A nanobody against the chaperone NapD

The surface that this nanobody covered on NapD, a chaperone from Rhodobacterales, consisted mostly of β-strands, with a loop along one side. No experiments were involved: every structure and every effect on binding described here was a computational prediction.

Target sequence: MTEVVHISSLLLRADPQKFEQILAEVAKIEMAEVPLSDPSGKIIVTLETENQSAIVEALTQLQLLDGVVSASLVYHQTD

Starting nanobody: QVQLVESGGGSVQAGGSLRLSCAASGSTSGIFLMAWFRQAPGKGREGVAVIVAGTFYADAVKGRFTISQDNAKNTLYLQMNSLKPEDTAMYYCAAESWDSPYTGNDNIEIYGYWGQGTQVTVSS

The two are predicted to dock like this:
């Protein structure tokens, strides 16, 4: 396995009525954590990934969740 | 609504230091994301540093700049050390809050609130 770690923060904006459903779906993503969220539908997701393409895949997966209006990269950094 | 006011800009010789401040007022308790951006003449606005669930820096400023907040989260700082002429730019404070209606999806459009900017000029 590689030793390179990509650390990213994403902002999800979602329908507030689906907030809990979306949190449950994010919890299924192995590389993801949710350090901050609010019932307004705004959710910060942090990702630890092996490469940059995994970030793009995660963004795409999150954008496709029912009720997600947008998923945006806040910042991306390697350690 | 949140209002952001930057200060601390000015002129300095290369190798010098400046500390920028960004005072937030209004509905500040909902702020969860803050950042510094900069824009040099004739160039696009670019991210410099972000504070959210950790701190993030542009490669060009790593090791020289430090983003921080006070305990009340009403003031954001950017400590800028070892300044170079290429750091010359207008520096902007940006924030996003839980109650912002903004729904954009690129790095600049993430932030619903922006300050007016403070000019930093680094001479050789």
């Amino acid at each position: 396995m590689t030793e390179v770690v990509h650390i990213s923060s994403l902002l999800l904006r979602a329908d507030p009525q689906k907030f809990e459903q979306i949190l449950a779906e994010v919890a299924k993503i192995e590389m993801a954590e949710v350090p901050l969220s609010d019932p307004s539908g705004k959710i910060i997701v942090t990702l630890e990934t092996e490469n940059q393409s995994a970030i793009v895949e995660a963004l795409t997966q999150l954008q496709l969740l029912d009720g997600v209006v947008s998923a945006s990269l806040v910042y991306h950094q390697t350690d | 609504q949140v209002q952001l006011v930057e200060s601390g800009g000015g002129s300095v010789q290369a190798g010098g230091s400046l500390r920028l401040s960004c005072a937030a007022s209004g509905s500040t308790s909902g702020i969860f994301l803050m950042a510094w951006f900069r824009q040099a003449p004739g160039k696009g606005r670019e991210g410099v540093a972000v504070i959210v669930a950790g701190t993030f820096y542009a490669d060009a400023v790593k090791g020289r700049f430090t983003i921080s907040q006070d305990n009340a989260k009403n003031t954001l700082y950017l400590q800028m050390n070892s300044l170079k002429p290429e750091d010359t730019a207008m520096y902007y404070c940006a924030a996003e809050s839980w109650d912002s209606p903004y729904t954009g999806n690129d790095n600049i459009e993430i932030y619903g609130y922006w300050g007016q900017g403070t000019q930093v000029t680094v001479s050789s």

Residues are numbered sequentially along each chain, without an antibody numbering scheme. The target's strands offered nonpolar side chains such as L11, I44, V74 and Y75, along with the basic R13 and K42, while its loop included P35 to D38. Each design was compared with the parent, the best sequence up to that point.

N107E, in CDR3, left predicted affinity essentially unchanged and was not kept. The asparagine had only brushed target L73, and the glutamate was just as loosely placed beside target V74 and Y75, so the new charge apparently found no partner.

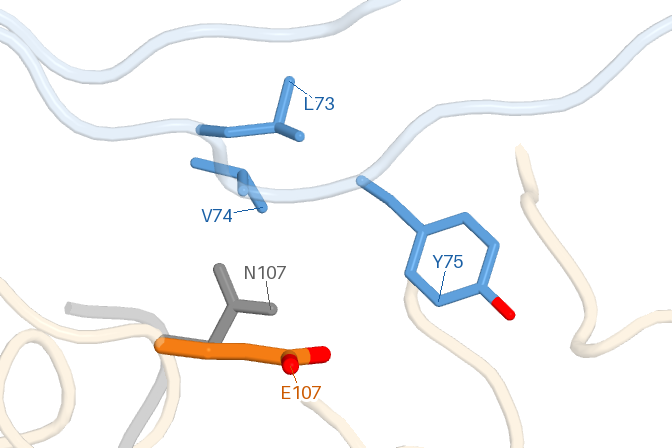
N107E near target L73, V74 and Y75, with the old side chain gray, the new one orange and target residues blue. Each close-up shows one of several predicted models, with close polar atoms joined by dashes; the description keeps to bonds found in a majority of the models.

The calculation was indifferent to D106S, also in CDR3, and the parent stayed. Neither residue held a steady contact with NapD. Binder A53 picked up target L36, without evident benefit.

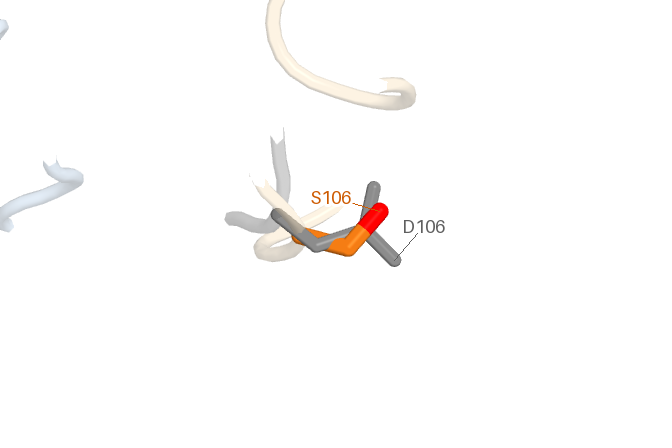
D106S, with no target residue close enough to be drawn.

T55I+Y57F, in CDR2, decreased predicted affinity. The isoleucine rested against target P35, but binder A53 lost that contact, and F57 lacked the tyrosine's backbone hydrogen bonds to target Y75 and Q77. Binder A58 also replaced F56 against Y75. CDR2 seemed to have settled differently, though neither mutation could be blamed individually.

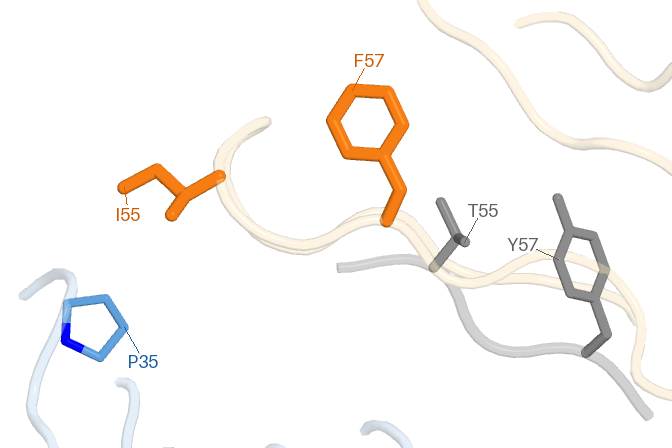
T55I+Y57F and target P35, with the old binder laid onto the new pose.

Y57W alone was disfavored by the calculation. The backbone bonds to target Y75 and Q77 again disappeared, leaving the tryptophan just grazing Y75, and binder A53 left target P35. A side chain can influence where its backbone lies, and tyrosine may have held this stretch in register.

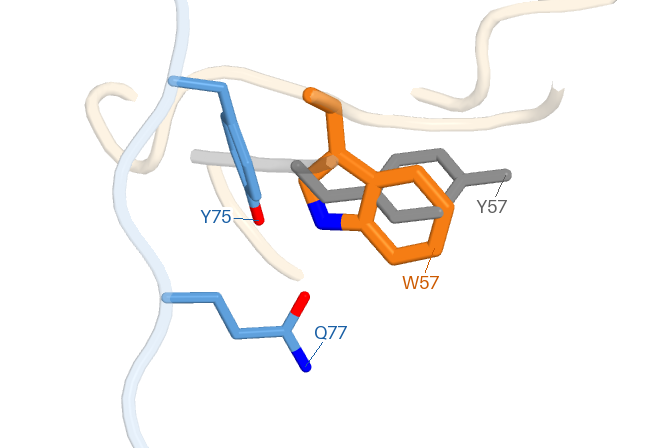
Y57W beside target Y75 and Q77.

Predicted affinity fell sharply with F56L+N105F, which changed CDR2 and CDR3. In the parent, F56 lay across target I7, S9, Y75 and Q77, while N105 made a backbone hydrogen bond to target S72. The mutant could not be placed with confidence, so lost aromatic surface at 56 and added bulk at 105 both remained possible causes.

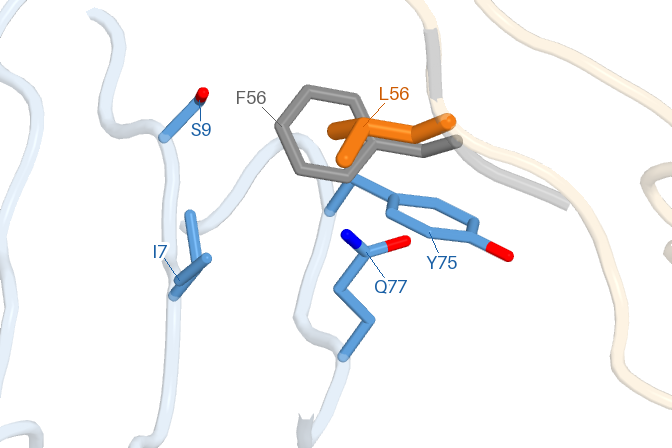
F56L with target I7, S9, Y75 and Q77.

V52Y+Y102Q, in CDR2 and CDR3 respectively, was strongly disfavored. The valine had rested on target I44. The tyrosine kept that contact, reached target L36 and hydrogen-bonded to target S9 and Y75. However, binder A53 lost target P35, and Q102 scarcely met target R13, against which Y102 had lain. Extra contacts did not ensure a better design.

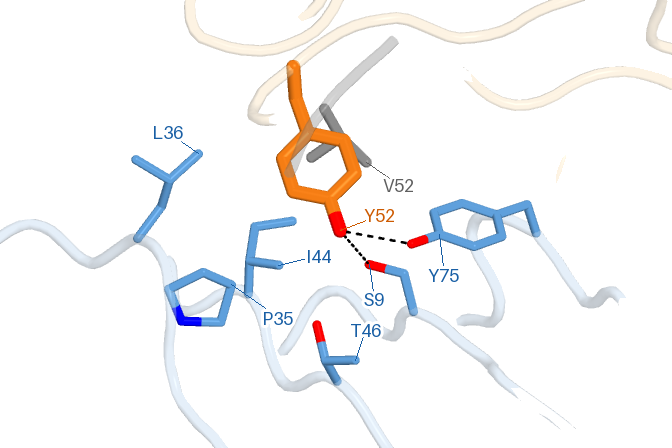
V52Y among target S9, P35, L36, I44, T46 and Y75.

L33E, in CDR1, caused a large decrease in predicted affinity. The leucine had covered target V74, and no reliable pose emerged with glutamate. Burying a carboxylate against a nonpolar side chain strips away its water without compensation, which was a likely explanation.

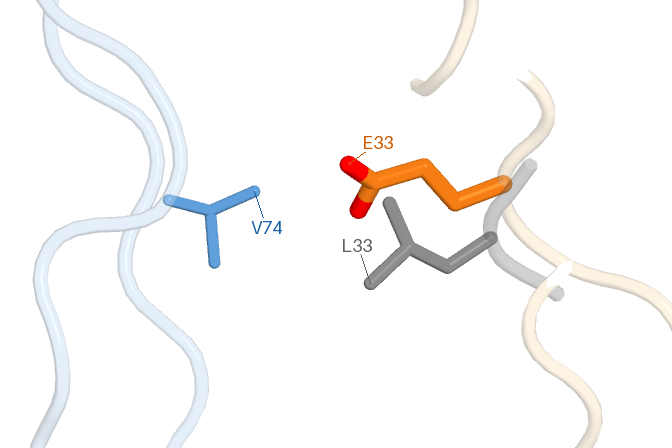
L33E beside target V74.

F56Y+D99R, in CDR2 and CDR3, increased predicted affinity and became the parent. Y56 retained the phenylalanine's contacts and added target S8, whereas R99, like the aspartate, remained at the fringe of target K42. Elsewhere, binder A53 reached target L36, framework K62 hydrogen-bonded to the backbone of target T78, and binder N105 bonded to target S70. A ring bearing a hydroxyl plausibly suited the serine-rich patch, but the two mutations were not tested separately.

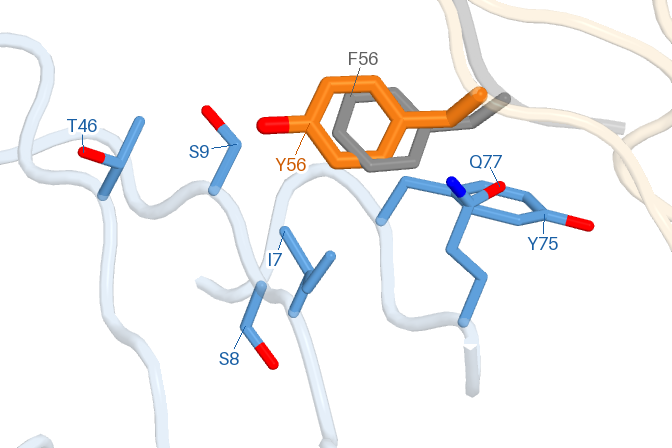
F56Y among target I7, S8, S9, T46, Y75 and Q77.

The calculation heavily disfavored D59F+N105R, in CDR2 and CDR3. D59 had been marginally close to target T78, and the phenylalanine found no steady partner. R105 gave up the bonds to target S70 and S72 and merely skimmed target V69. The binder also lost its contact from Y56 to target I7 and its bonds from K62 to T78 and G104 to R13, suggesting a widespread disturbance.

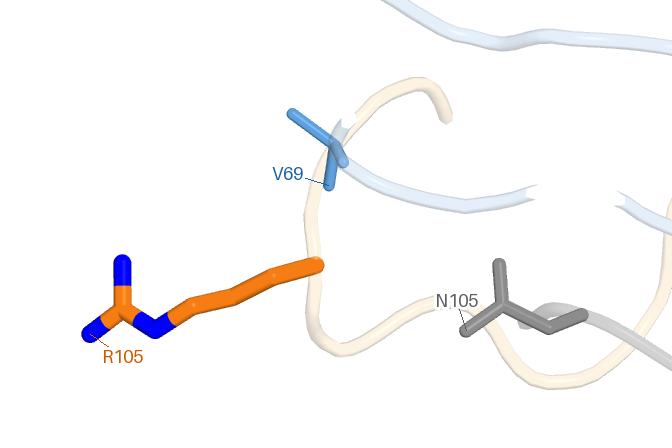
N105R and target V69, with the old binder laid onto the new pose.

With S97Y, in CDR3, predicted affinity dropped steeply. The serine had made a backbone hydrogen bond to target K42, and the mutant yielded no dependable pose. A large ring may not have fitted where the loop approached that lysine.

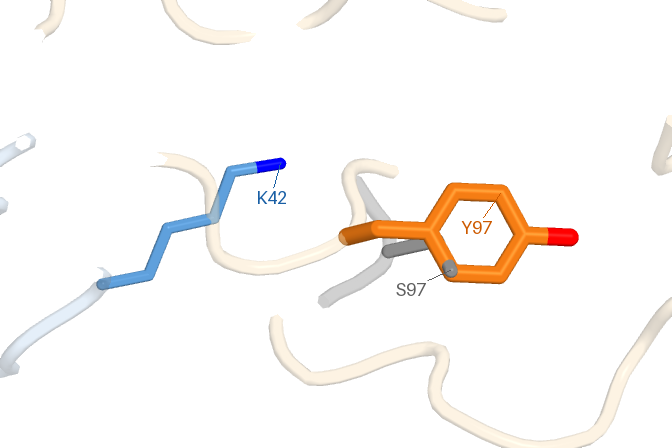
S97Y and target K42, with the variant laid onto the earlier design's pose.

Y102N, in CDR3, was favored by the calculation and carried forward. The tyrosine's packing against target R13 gave way to a backbone hydrogen bond with the same arginine. Binder Y56 gained a bond to target S9 and binder I110 reached target L11, although N105 lost its bond to target S70. The smaller residue perhaps let the backbone approach R13 more closely.

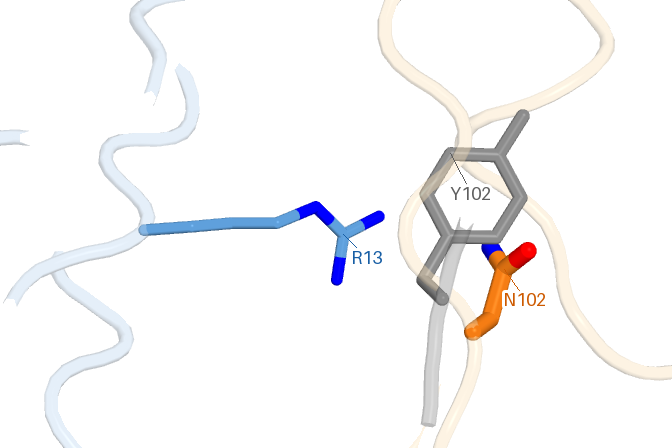
Y102N beside target R13.

V52F+R99Q, in CDR2 and CDR3, greatly decreased predicted affinity. Q99 lost only a glancing contact with target K42. F52 added target L36 to the valine's contact with I44, but binder V50 left target Y75 and binder A53 left target P35 and L36. As with Y52, the ring seemed to crowd its neighbors, though both observations came from double mutants.

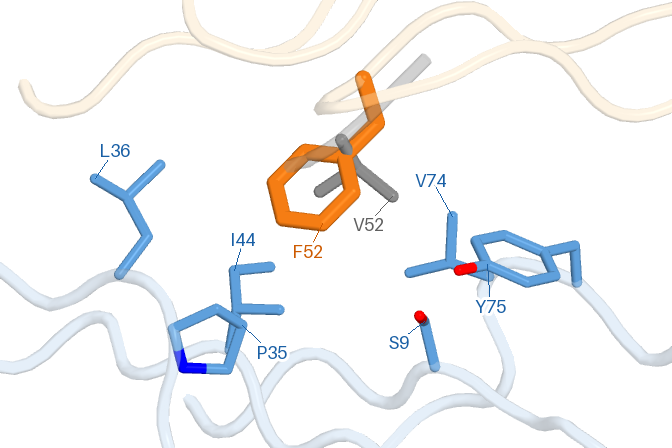
V52F among target S9, P35, L36, I44, V74 and Y75.

Y57K, in CDR2, lowered predicted affinity substantially. The lysine made no lasting contact, and the backbone bond to target Q77 vanished. Nearby residues gained some contacts with target V74 and Y75, but binder V52, A53 and Y56 lost target I44, P35 and I7, respectively. This again suggested that tyrosine supported the arrangement of CDR2.

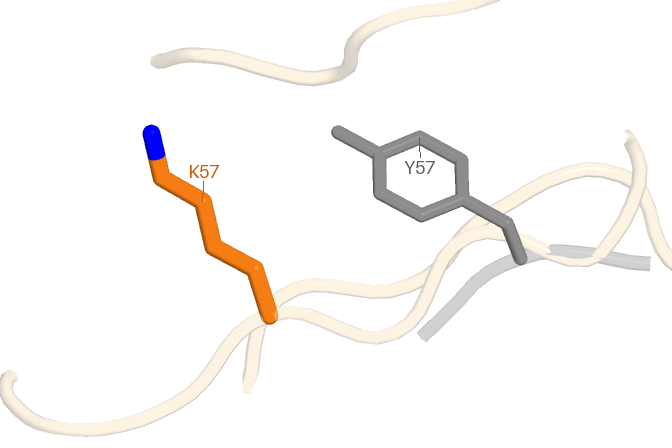
Y57K, with the old binder laid onto the new pose and no target residue near enough to be drawn.

Predicted affinity increased with G54L+N105T, in CDR2 and CDR3, and this design became the parent. L54 lightly touched target I7 and T46, where glycine had made no steady contact, and T105 preserved the backbone bond to target S72. Binder Y56 added a bond to the backbone of target S9, while Y57 lost its bond to target Q77 and I110 left target L11. These mixed changes did not reveal which mutation helped.

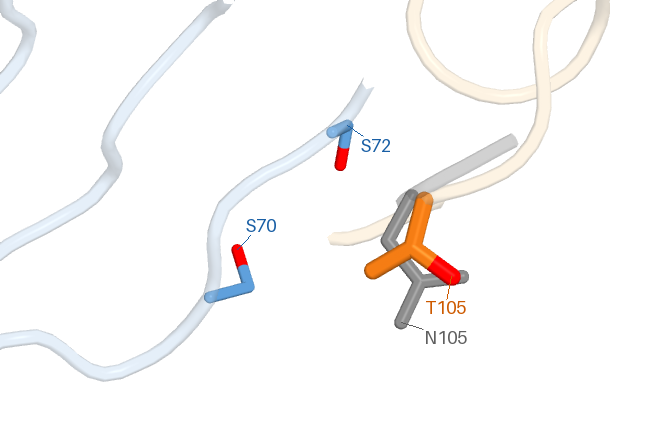
N105T beside target S70 and S72.

T105M, in CDR3, was markedly disfavored. The methionine lost the bond to target S72 and only brushed target Q63. The whole pose shifted: binder F32 moved from target L11 toward L36 and S37, and binder W98 lost L36. Together with the designs carrying phenylalanine and arginine here, this suggested that position 105 needed a compact polar residue.

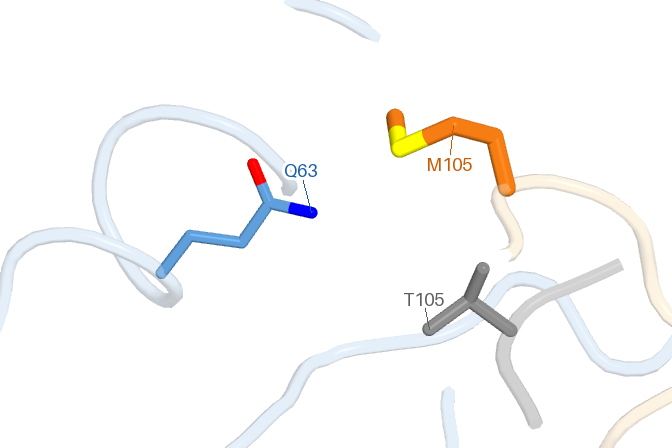
T105M and target Q63, with the old binder laid onto the new pose.

A large loss of predicted affinity followed S100Y+I110E, both in CDR3. Y100 lacked the serine's backbone bond to target K42. I110 had covered target V74 and made a backbone bond to target R13, whereas E110 formed a salt bridge with R13 and met target L11 and S72. The pose shifted and binder E96 lost its own bridge to R13, so one ion pair had effectively replaced another.

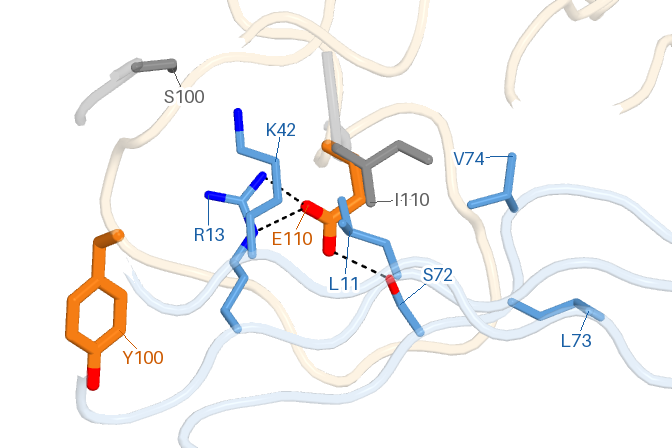
S100Y+I110E with target L11, R13, K42, S72, L73 and V74.

W98D, in CDR3, was strongly disfavored by the calculation. The tryptophan had lain along target L36, S37, D38 and K42, with backbone bonds to target S40 and K42. Aspartate formed salt bridges with target R13 and K42, but the binder shifted and its S97 and S100 lost their bonds to K42. Charge pairing apparently could not replace the indole's broad surface.

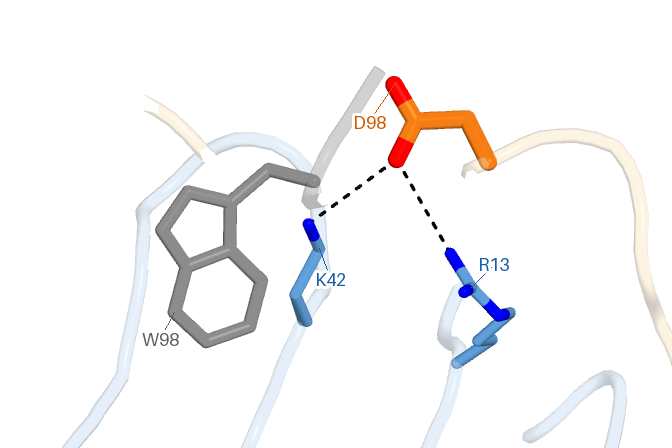
W98D with target R13 and K42, with the old binder laid onto the new pose.

The best design overall carried G54L+F56Y+D99R+Y102N+N105T. Its predicted affinity was far higher than that of the starting nanobody, and its interface was modelled with confidence.

Final nanobody: QVQLVESGGGSVQAGGSLRLSCAASGSTSGIFLMAWFRQAPGKGREGVAVIVALTYYADAVKGRFTISQDNAKNTLYLQMNSLKPEDTAMYYCAAESWRSPNTGTDNIEIYGYWGQGTQVTVSS

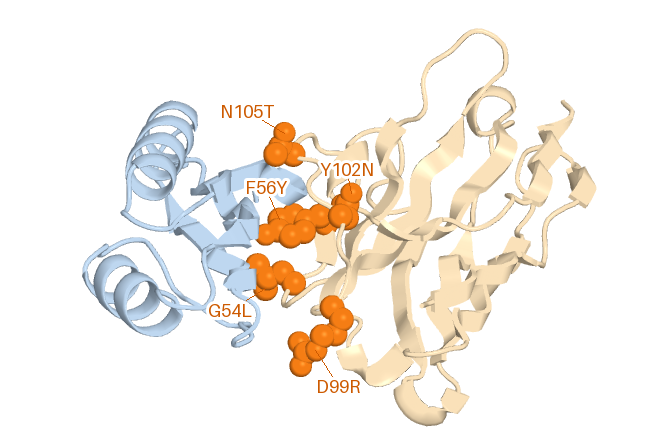
The final complex, with the target pale blue, the binder pale orange and the side chains that differ from the start shown as orange spheres.

For this face of NapD, the predictions favored a binder with nonpolar side chains over the nonpolar patch: F32 on target L11 and I44, L33 and I110 on target V74, V50 on target Y75, and a modest V52 on target I44. Aromatic residues suited broader surfaces, with W98 along the target loop and Y56 across target I7 to S9, Y75 and Q77. Tyrosine was preferred at binder position 57, even though its direct bonds did not persist.

Around the basic residues, the predictions favored one acid, binder E96, bridging target R13 and K42, supported by backbone hydrogen bonds. Binder S97, W98 and S100 bonded to K42, and binder N102, G104 and I110 to R13, while a small polar residue at 105 met target S72. The calculation disfavored designs that added bulk at binder positions 52, 97, 100 or 105, or put acids at 33, 98 or 110, although the evidence for 52, 100 and 110 came only from paired mutations.